# Reading an antibody interface on an HPr domain

The surface this antibody Fv covers, on an HPr domain-containing protein from Bacillota, is a patch of hydrophobic helical side chains bordered by strands and by loops bearing charged and polar residues.

Target: MKTVQVYLNSIQKVNSFSHELEQFDNDFDLVSGRYIVDAKSVMGIFSLDLNEPTTLNIHATDSEMGPILEAIKPYIVSEDPK

Starting Fv: VH: QVQLQESGPGLVKPSETLSLTCTVSGFSIYLYLWHWVRQAPGKGLEWLGVIVPLGTPSYNTPFTSRLTISVDTSKNQFSLKLSSVTAADTAVYYCARSKQFVFDHWGQGTLVTVSS VL: EIVLTQSPDFQSVTPKEKVTITCRASQSVGNGLHWYQQKPDQSPKLLIKHASTLVSGIPSRFSGSGSGTDFTLTINSLEAEDAATYYCQQLRPDSSTFGQGTKLEIK

Predicted structure:
Amino acid sequence: MKTVQVYLNSIQKVNSFSHELEQFDNDFDLVSGRYIVDAKSVMGIFSLDLNEPTTLNIHATDSEMGPILEAIKPYIVSEDPK
Amino acid sequence: QVQLQESGPGLVKPSETLSLTCTVSGFSIYLYLWHWVRQAPGKGLEWLGVIVPLGTPSYNTPFTSRLTISVDTSKNQFSLKLSSVTAADTAVYYCARSKQFVFDHWGQGTLVTVSS
Amino acid sequence: EIVLTQSPDFQSVTPKEKVTITCRASQSVGNGLHWYQQKPDQSPKLLIKHASTLVSGIPSRFSGSGSGTDFTLTINSLEAEDAATYYCQQLRPDSSTFGQGTKLEIK
């Protein structure tokens, strides 16, 4: 299992993010505080506090992880200023 | 601060369509879940349905054939239409927002009377 | 469908007494149960969220307990202003139900 931070603060991001994950048979959890939802569920995602980054749990093998991370790369939060 | 306000006709004739709009101010309706709840005079609270900003609704089972909930993000509004109304549909109608699995904002409510 | 059954439907109460209202869910809702107070001609007011978390600004005489299927709202020292109707609610992303309500009146 790998964890990344994602920022899904718009309708377009939620829609495209859930669509990208639908291409994989893996399990994905979005976590915000005590709340855990299926990251493929649009109603689940919109239940969270999306004005902050949320934690994505990726349940995948090492060989599966690369394609998944590449597909969701636009949503992953970078905290390092340039 | 987020505020929700219901609007629409207060009187509707039997067999016609009840139509209400909830206007949201202080927050853009692009996140979270948006609900309709009603309360008949002297009765309890009844959840009607919910919509997400993408436009996908979910309805309470008894209402699936008569209820349409819609959202217009450009107007910051979501709406309710209830067809084929009877006197049993007379109620105060509330709109509400849910965030983190709890209703955190309610509208003031608007009474709709179904009468000839 | 999750049915919430409150008990009692109605209670006449004396100020300063302890009042207990119960809510039973037809299937487990975890801690996803909330309590509201409603006075005549007003919108419902959230008292307790997630079974036991007191909402900011609500008097500490209100408390909530329970998990799963059995939940309790307690008013430890009733005040006259607490005369109202009380509702429990379960909420999922795509559905919600309310209990039938419990009306409290002052003797």

The prefixes H: and L: mark the heavy and light chains, and unprefixed residues belong to the target. Numbering is sequential along each chain. All structures and binding outcomes here are predictions, with no experimental measurements behind them. Each candidate is built on and compared with the reference, the best design so far.

## 1. H:F27Q and L:T53Q

Combining H:F27Q with L:T53Q gives a poorer predicted binder. In the reference, H:Phe27 has no consistent target contact and L:Thr53 only grazes Arg34. The candidate cannot be placed reliably on the target, so contacts cannot explain the loss.

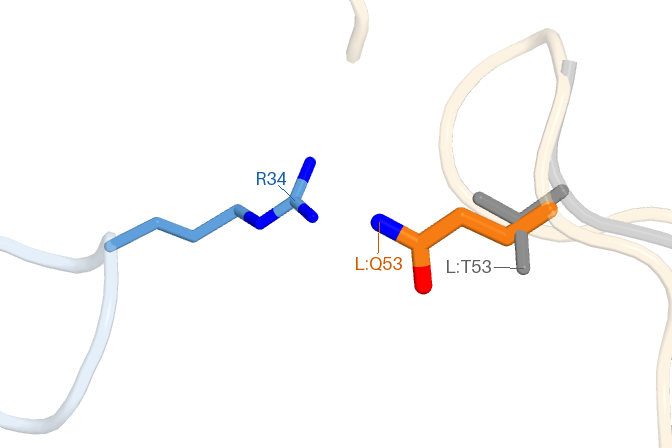
L:T53Q near Arg34, with the old side chain gray, the new one orange and the target blue. Each close-up shows one of several predicted models, with close polar atoms joined by dashes; the discussion ignores those that don't recur across predictions.

## 2. L:N31D

With L:N31D, predicted affinity rises, and this candidate becomes the reference. In CDR-L1, L:Asn31 hardly reaches Arg34, whereas the similarly sized aspartate forms a salt bridge with it. Charge pairing probably accounts for the gain.

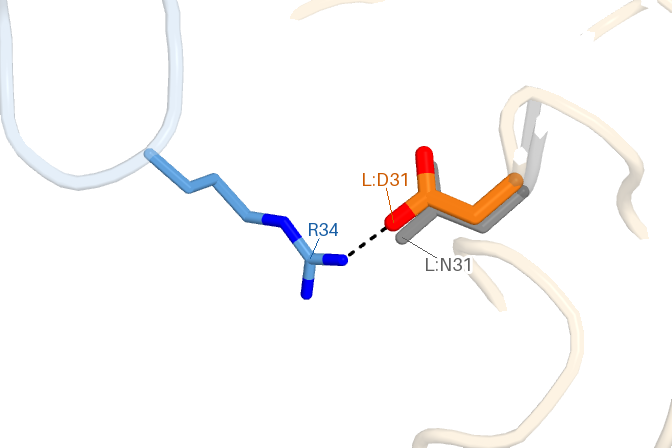
L:N31D beside Arg34.

## 3. H:F101G and L:L91H

The pair H:F101G and L:L91H is computed to be unfavorable. In CDR-H3, H:Phe101 rests against Tyr35, Val37 and Ser47, while glycine merely brushes Tyr35 and Ser47. Neither L:Leu91 nor L:His91 holds a target contact. Lost packing is a plausible cause, but the two effects cannot be separated.

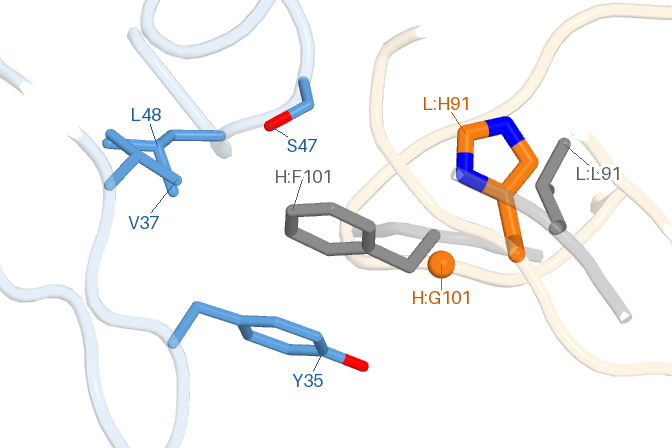
H:F101G and L:L91H with Tyr35, Val37, Ser47 and Leu48.

## 4. L:P93G

Predicted affinity falls with L:P93G. The CDR-L3 proline sits against Met43 and Gly44, whereas glycine only skims Met43 and Ser47. Removing the ring probably costs nonpolar contact and may loosen the loop.

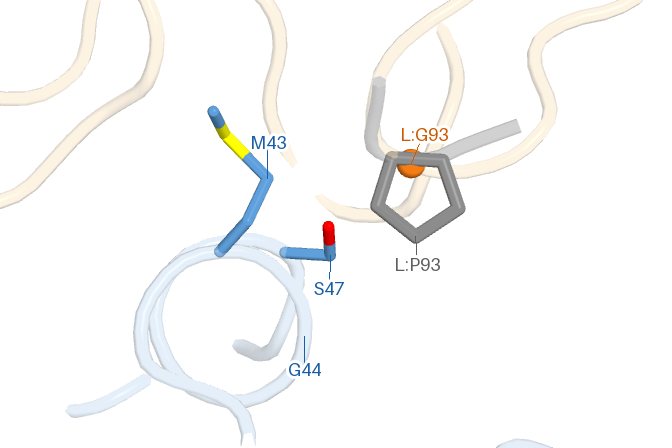
L:P93G beside Met43, Gly44 and Ser47.

## 5. H:K99L and L:P93I

Together, H:K99L and L:P93I bring a predicted gain, and both are kept. H:Leu99 still lies against Asp49 but gives up the lysine's salt bridge, and H:Tyr32 loses its hydrogen bond to Asp49. L:Ile93 preserves the contacts with Met43 and Gly44. A salt bridge can evidently be dispensable, perhaps because stripping water from its charges offsets their attraction.

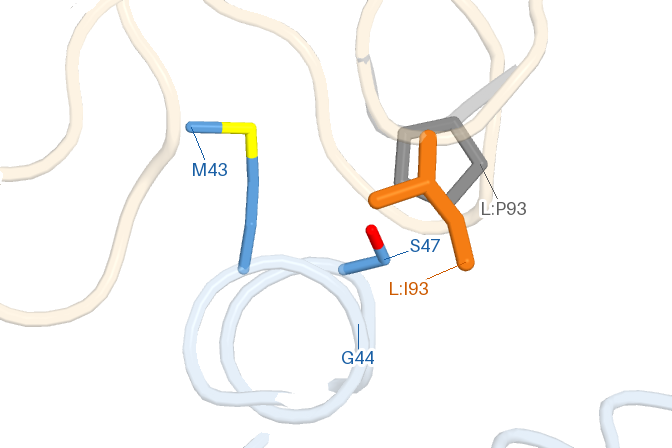
L:P93I beside Met43, Gly44 and Ser47.

## 6. H:V52N

H:V52N makes a far better predicted binder and sets the new reference. Valine and asparagine both lie against Phe46 from CDR-H2, so the contacts leave the gain unexplained. The amide might help shape the loop, but that is conjecture.

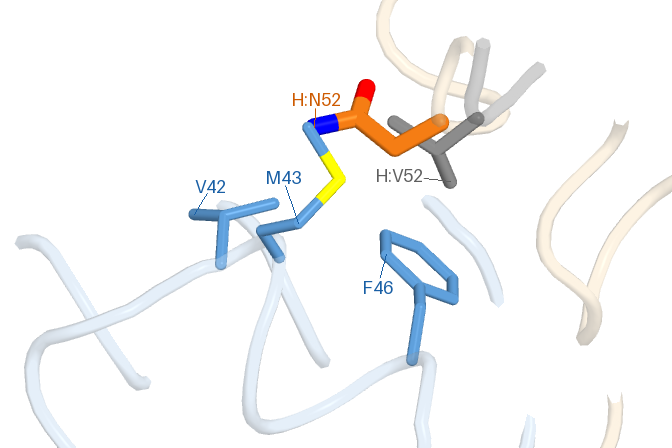
H:V52N with Val42, Met43 and Phe46.

## 7. L:I93P

The reversion L:I93P leaves predicted affinity about the same, and isoleucine stays. Both nonpolar residues cover Met43 and Gly44. Their equivalence here suggests that H:K99L supplies the gain in candidate 5.

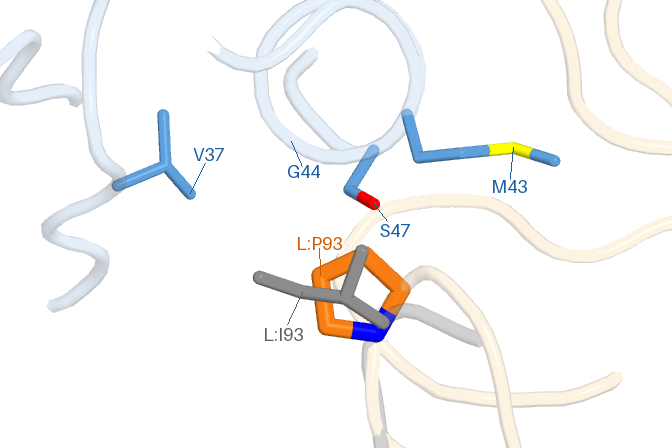
L:I93P with Val37, Met43, Gly44 and Ser47.

## 8. H:L33I and H:L99Y

A large predicted loss follows H:L33I with H:L99Y. In CDR-H1, H:Leu33 spans Met43, Phe46 and Ser47, but isoleucine, which branches nearer the backbone, misses Ser47. H:Tyr99 adds a hydrogen bond to Asp49 while H:Gln100 loses its packing there. Either substitution could be spoiling the fit.

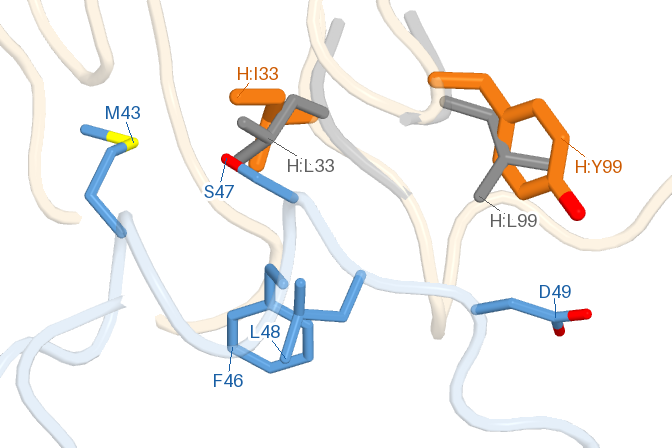
H:L33I and H:L99Y with Met43, Phe46, Ser47 and Asp49.

## 9. H:Y30L and H:L33F

With H:Y30L and H:L33F, predicted affinity falls sharply. H:Leu30 lacks the tyrosine's contact with Ile11, and H:Phe33 keeps Met43 and Phe46 but loses Ser47. H:Val50 also leaves Met43 and H:Asn52 leaves Phe46, possibly because the bulky new ring displaces its neighbors.

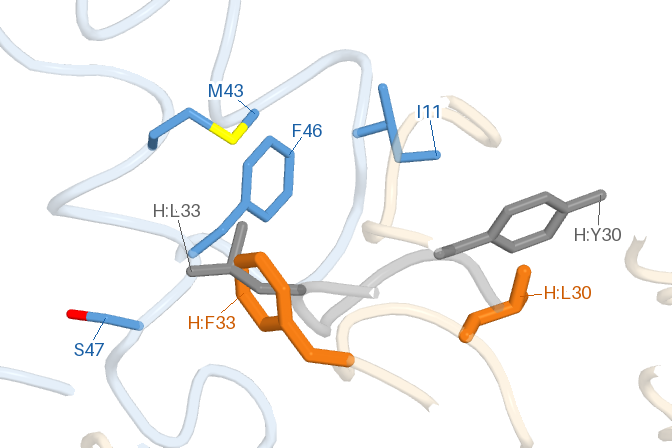
H:Y30L and H:L33F with Ile11, Met43, Phe46 and Ser47.

## 10. H:L33Q

On its own, H:L33Q is computed to be unfavorable. Glutamine reaches Met43 and Phe46 but drops leucine's contact with Ser47. This isolates a preference for leucine, plausibly because a polar amide is poorly suited to these hydrophobic partners.

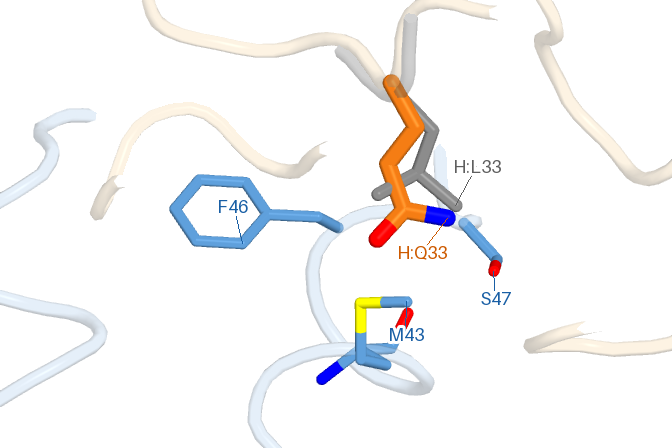
H:L33Q beside Met43, Phe46 and Ser47.

## 11. H:L33H and L:I93W

The candidate carrying H:L33H and L:I93W is a far poorer predicted binder. H:His33 retains only Phe46, and L:Trp93 keeps Met43 but loses Gly44. CDR-H2 sheds contacts while H:Tyr30 gains others, suggesting that the Fv shifts to accommodate the new rings.

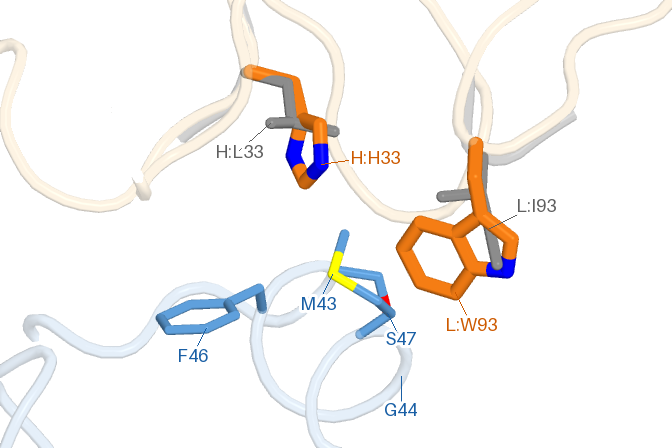
H:L33H and L:I93W with Met43, Gly44, Phe46 and Ser47, the old binder superimposed on the new pose.

## 12. H:Q100E

H:Q100E is computed to be roughly neutral and is not kept. Glutamate preserves the packing against Tyr35 and the main-chain hydrogen bond with Ser47, but loses a backbone hydrogen bond to Tyr35 and brings negative charge close to Asp49. The retained contacts may matter more than these apparent penalties.

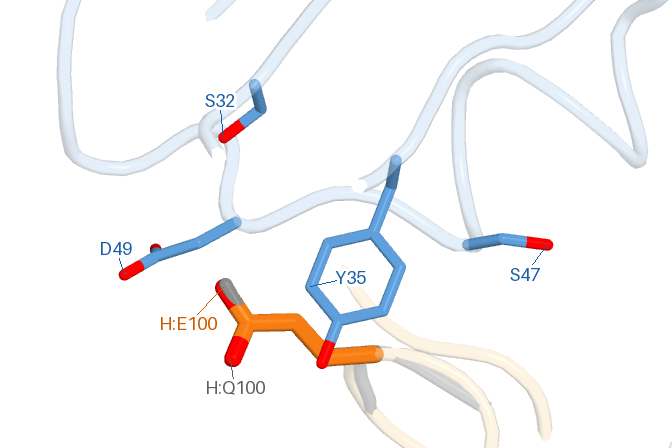
H:Q100E with Ser32, Tyr35, Ser47 and Asp49.

## 13. H:P53L and H:T56M

Pairing H:P53L with H:T56M produces a large predicted loss. H:Pro53 bridges Ile11 and Phe46, whereas leucine meets only Ile11. H:Met56 trades threonine's glancing contact with Met43 for packing against Val42. Proline may hold CDR-H2 in shape, though neither substitution is tested alone.

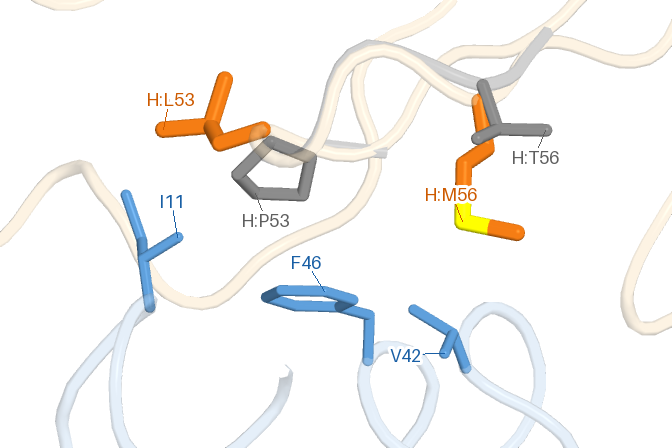
H:P53L and H:T56M with Ile11, Val42 and Phe46.

## 14. H:Y30D and H:Q100M

With H:Y30D and H:Q100M, predicted affinity rises, and both enter the reference. H:Asp30 contacts Ile11 as tyrosine does. H:Met100 loses the backbone hydrogen bond to Tyr35, keeps the one with Ser47, and extends its packing from Tyr35 and Asp49 to Ser32 and Leu48. This flexible, nonpolar side chain may fill the site better, but the gain belongs to the pair.

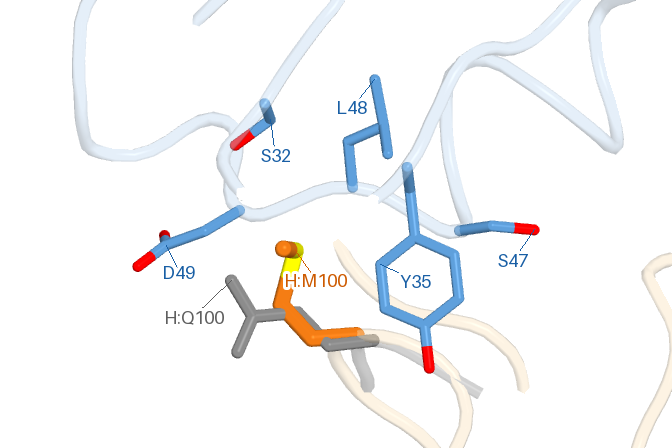
H:Q100M with Ser32, Tyr35, Ser47, Leu48 and Asp49.

## 15. H:P57D

Predicted affinity holds about level with H:P57D, so proline remains. Either residue scarcely meets Met43, although H:Thr56 now settles against it. The position seems peripheral enough to tolerate a charge.

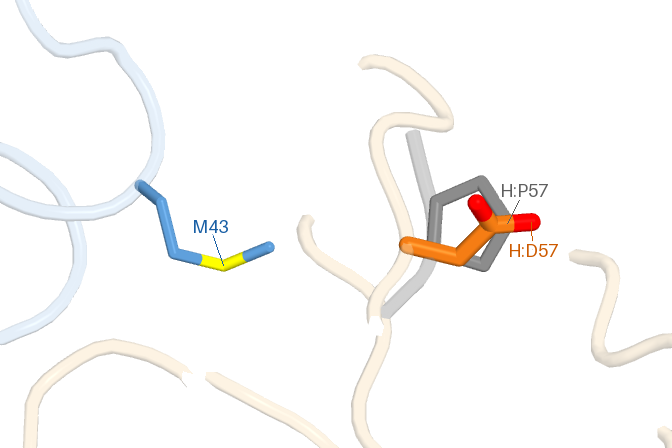
H:P57D near Met43.

## 16. H:Y32I and H:V50W

The combination of H:Y32I and H:V50W is computed to be strongly unfavorable. H:Ile32 cannot make tyrosine's hydrogen bond to Asn51 and only brushes Phe46. H:Trp50 contacts Met43 as valine does, but with much more bulk, and both H:Phe101 and L:Ile93 lose Val37. The missing bond, crowding or both could be responsible.

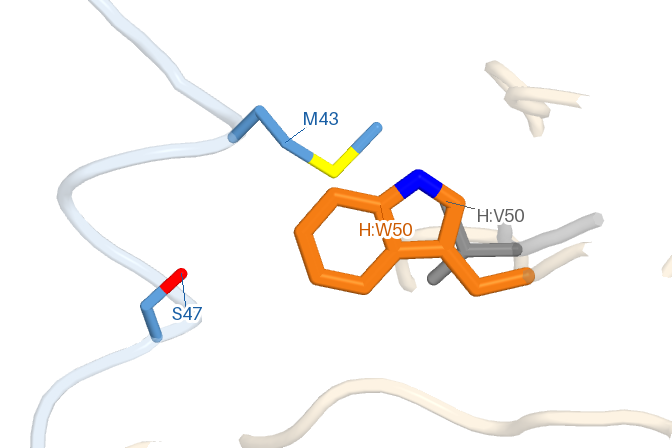
H:V50W beside Met43 and Ser47.

## 17. H:L99K and L:I93P

The double reversion H:L99K and L:I93P yields a poorer predicted binder. Lysine lies against Asp49 as leucine does, this time without a salt bridge, and proline exchanges Val37 for Ser47. Read alongside candidates 5 and 7, the result points to H:Leu99 as the likelier contributor.

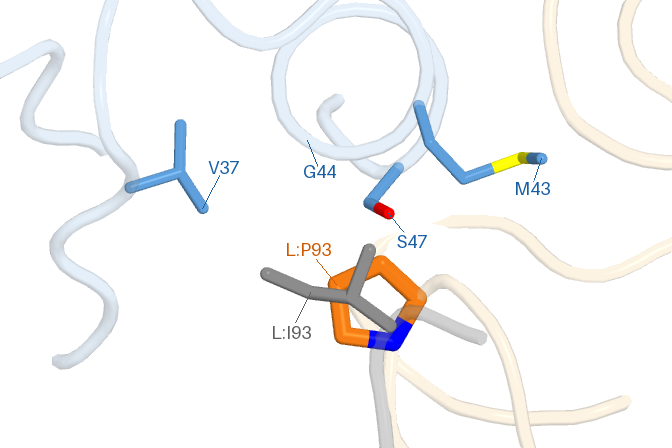
L:I93P with Val37, Met43, Gly44 and Ser47.

## 18. H:F101L

H:F101L makes little difference to predicted affinity, and the reference stands. Leucine keeps Tyr35 while giving up Val37 and Ser47. Compared with the glycine of candidate 3, this suggests that hydrophobic contact with Tyr35 may suffice without an aromatic ring.

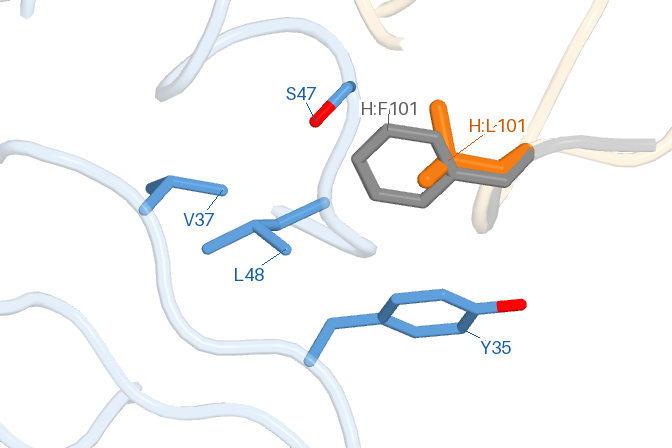
H:F101L with Tyr35, Val37, Ser47 and Leu48.

## What this surface asks of a binder

Candidate 14 is the best design overall and a far better predicted binder than the start. It carries H:Y30D, H:V52N, H:K99L, H:Q100M, L:N31D and L:P93I.

Final Fv: VH: QVQLQESGPGLVKPSETLSLTCTVSGFSIDLYLWHWVRQAPGKGLEWLGVINPLGTPSYNTPFTSRLTISVDTSKNQFSLKLSSVTAADTAVYYCARSLMFVFDHWGQGTLVTVSS VL: EIVLTQSPDFQSVTPKEKVTITCRASQSVGDGLHWYQQKPDQSPKLLIKHASTLVSGIPSRFSGSGSGTDFTLTINSLEAEDAATYYCQQLRIDSSTFGQGTKLEIK

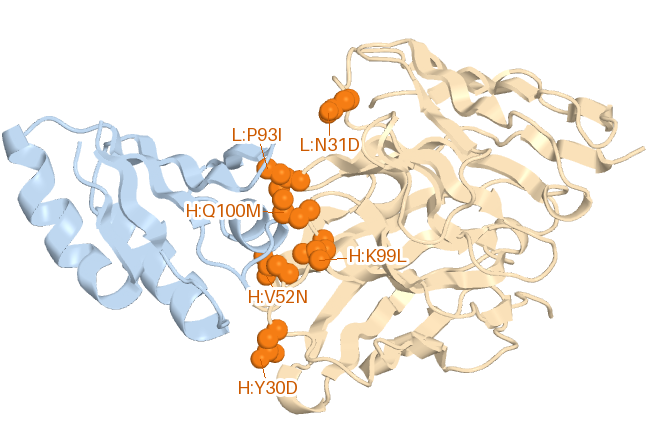
The final complex, with the target pale blue, the binder pale orange and side chains that differ from the start as orange spheres.

Over the hydrophobic patch of Ile11, Val42, Met43 and Phe46, the predictions favor closely fitting side chains of modest size. H:Leu33, H:Val50, H:Pro53 and H:Leu54 supply the nonpolar packing, with polar H:Asn52 strongly preferred to valine. L:Ile93, or proline in its place, covers Met43 and Gly44.

Around the rim, they favor acidic L:Asp31 opposite Arg34, yet apparently nonpolar H:Leu99 over lysine beside Asp49. H:Met100, favored together with H:Asp30, combines broad packing with a main-chain bond to Ser47. Tyr35 meets L:His50 and accepts H:Phe101 or leucine, while H:Tyr32 hydrogen-bonds to Asn51.

The predictions argue against replacing H:Leu33, since every alternative tried loses Ser47, and against cutting packing residues down to glycine. Large aromatic rings near Met43 also fare poorly, although that evidence comes only from paired substitutions.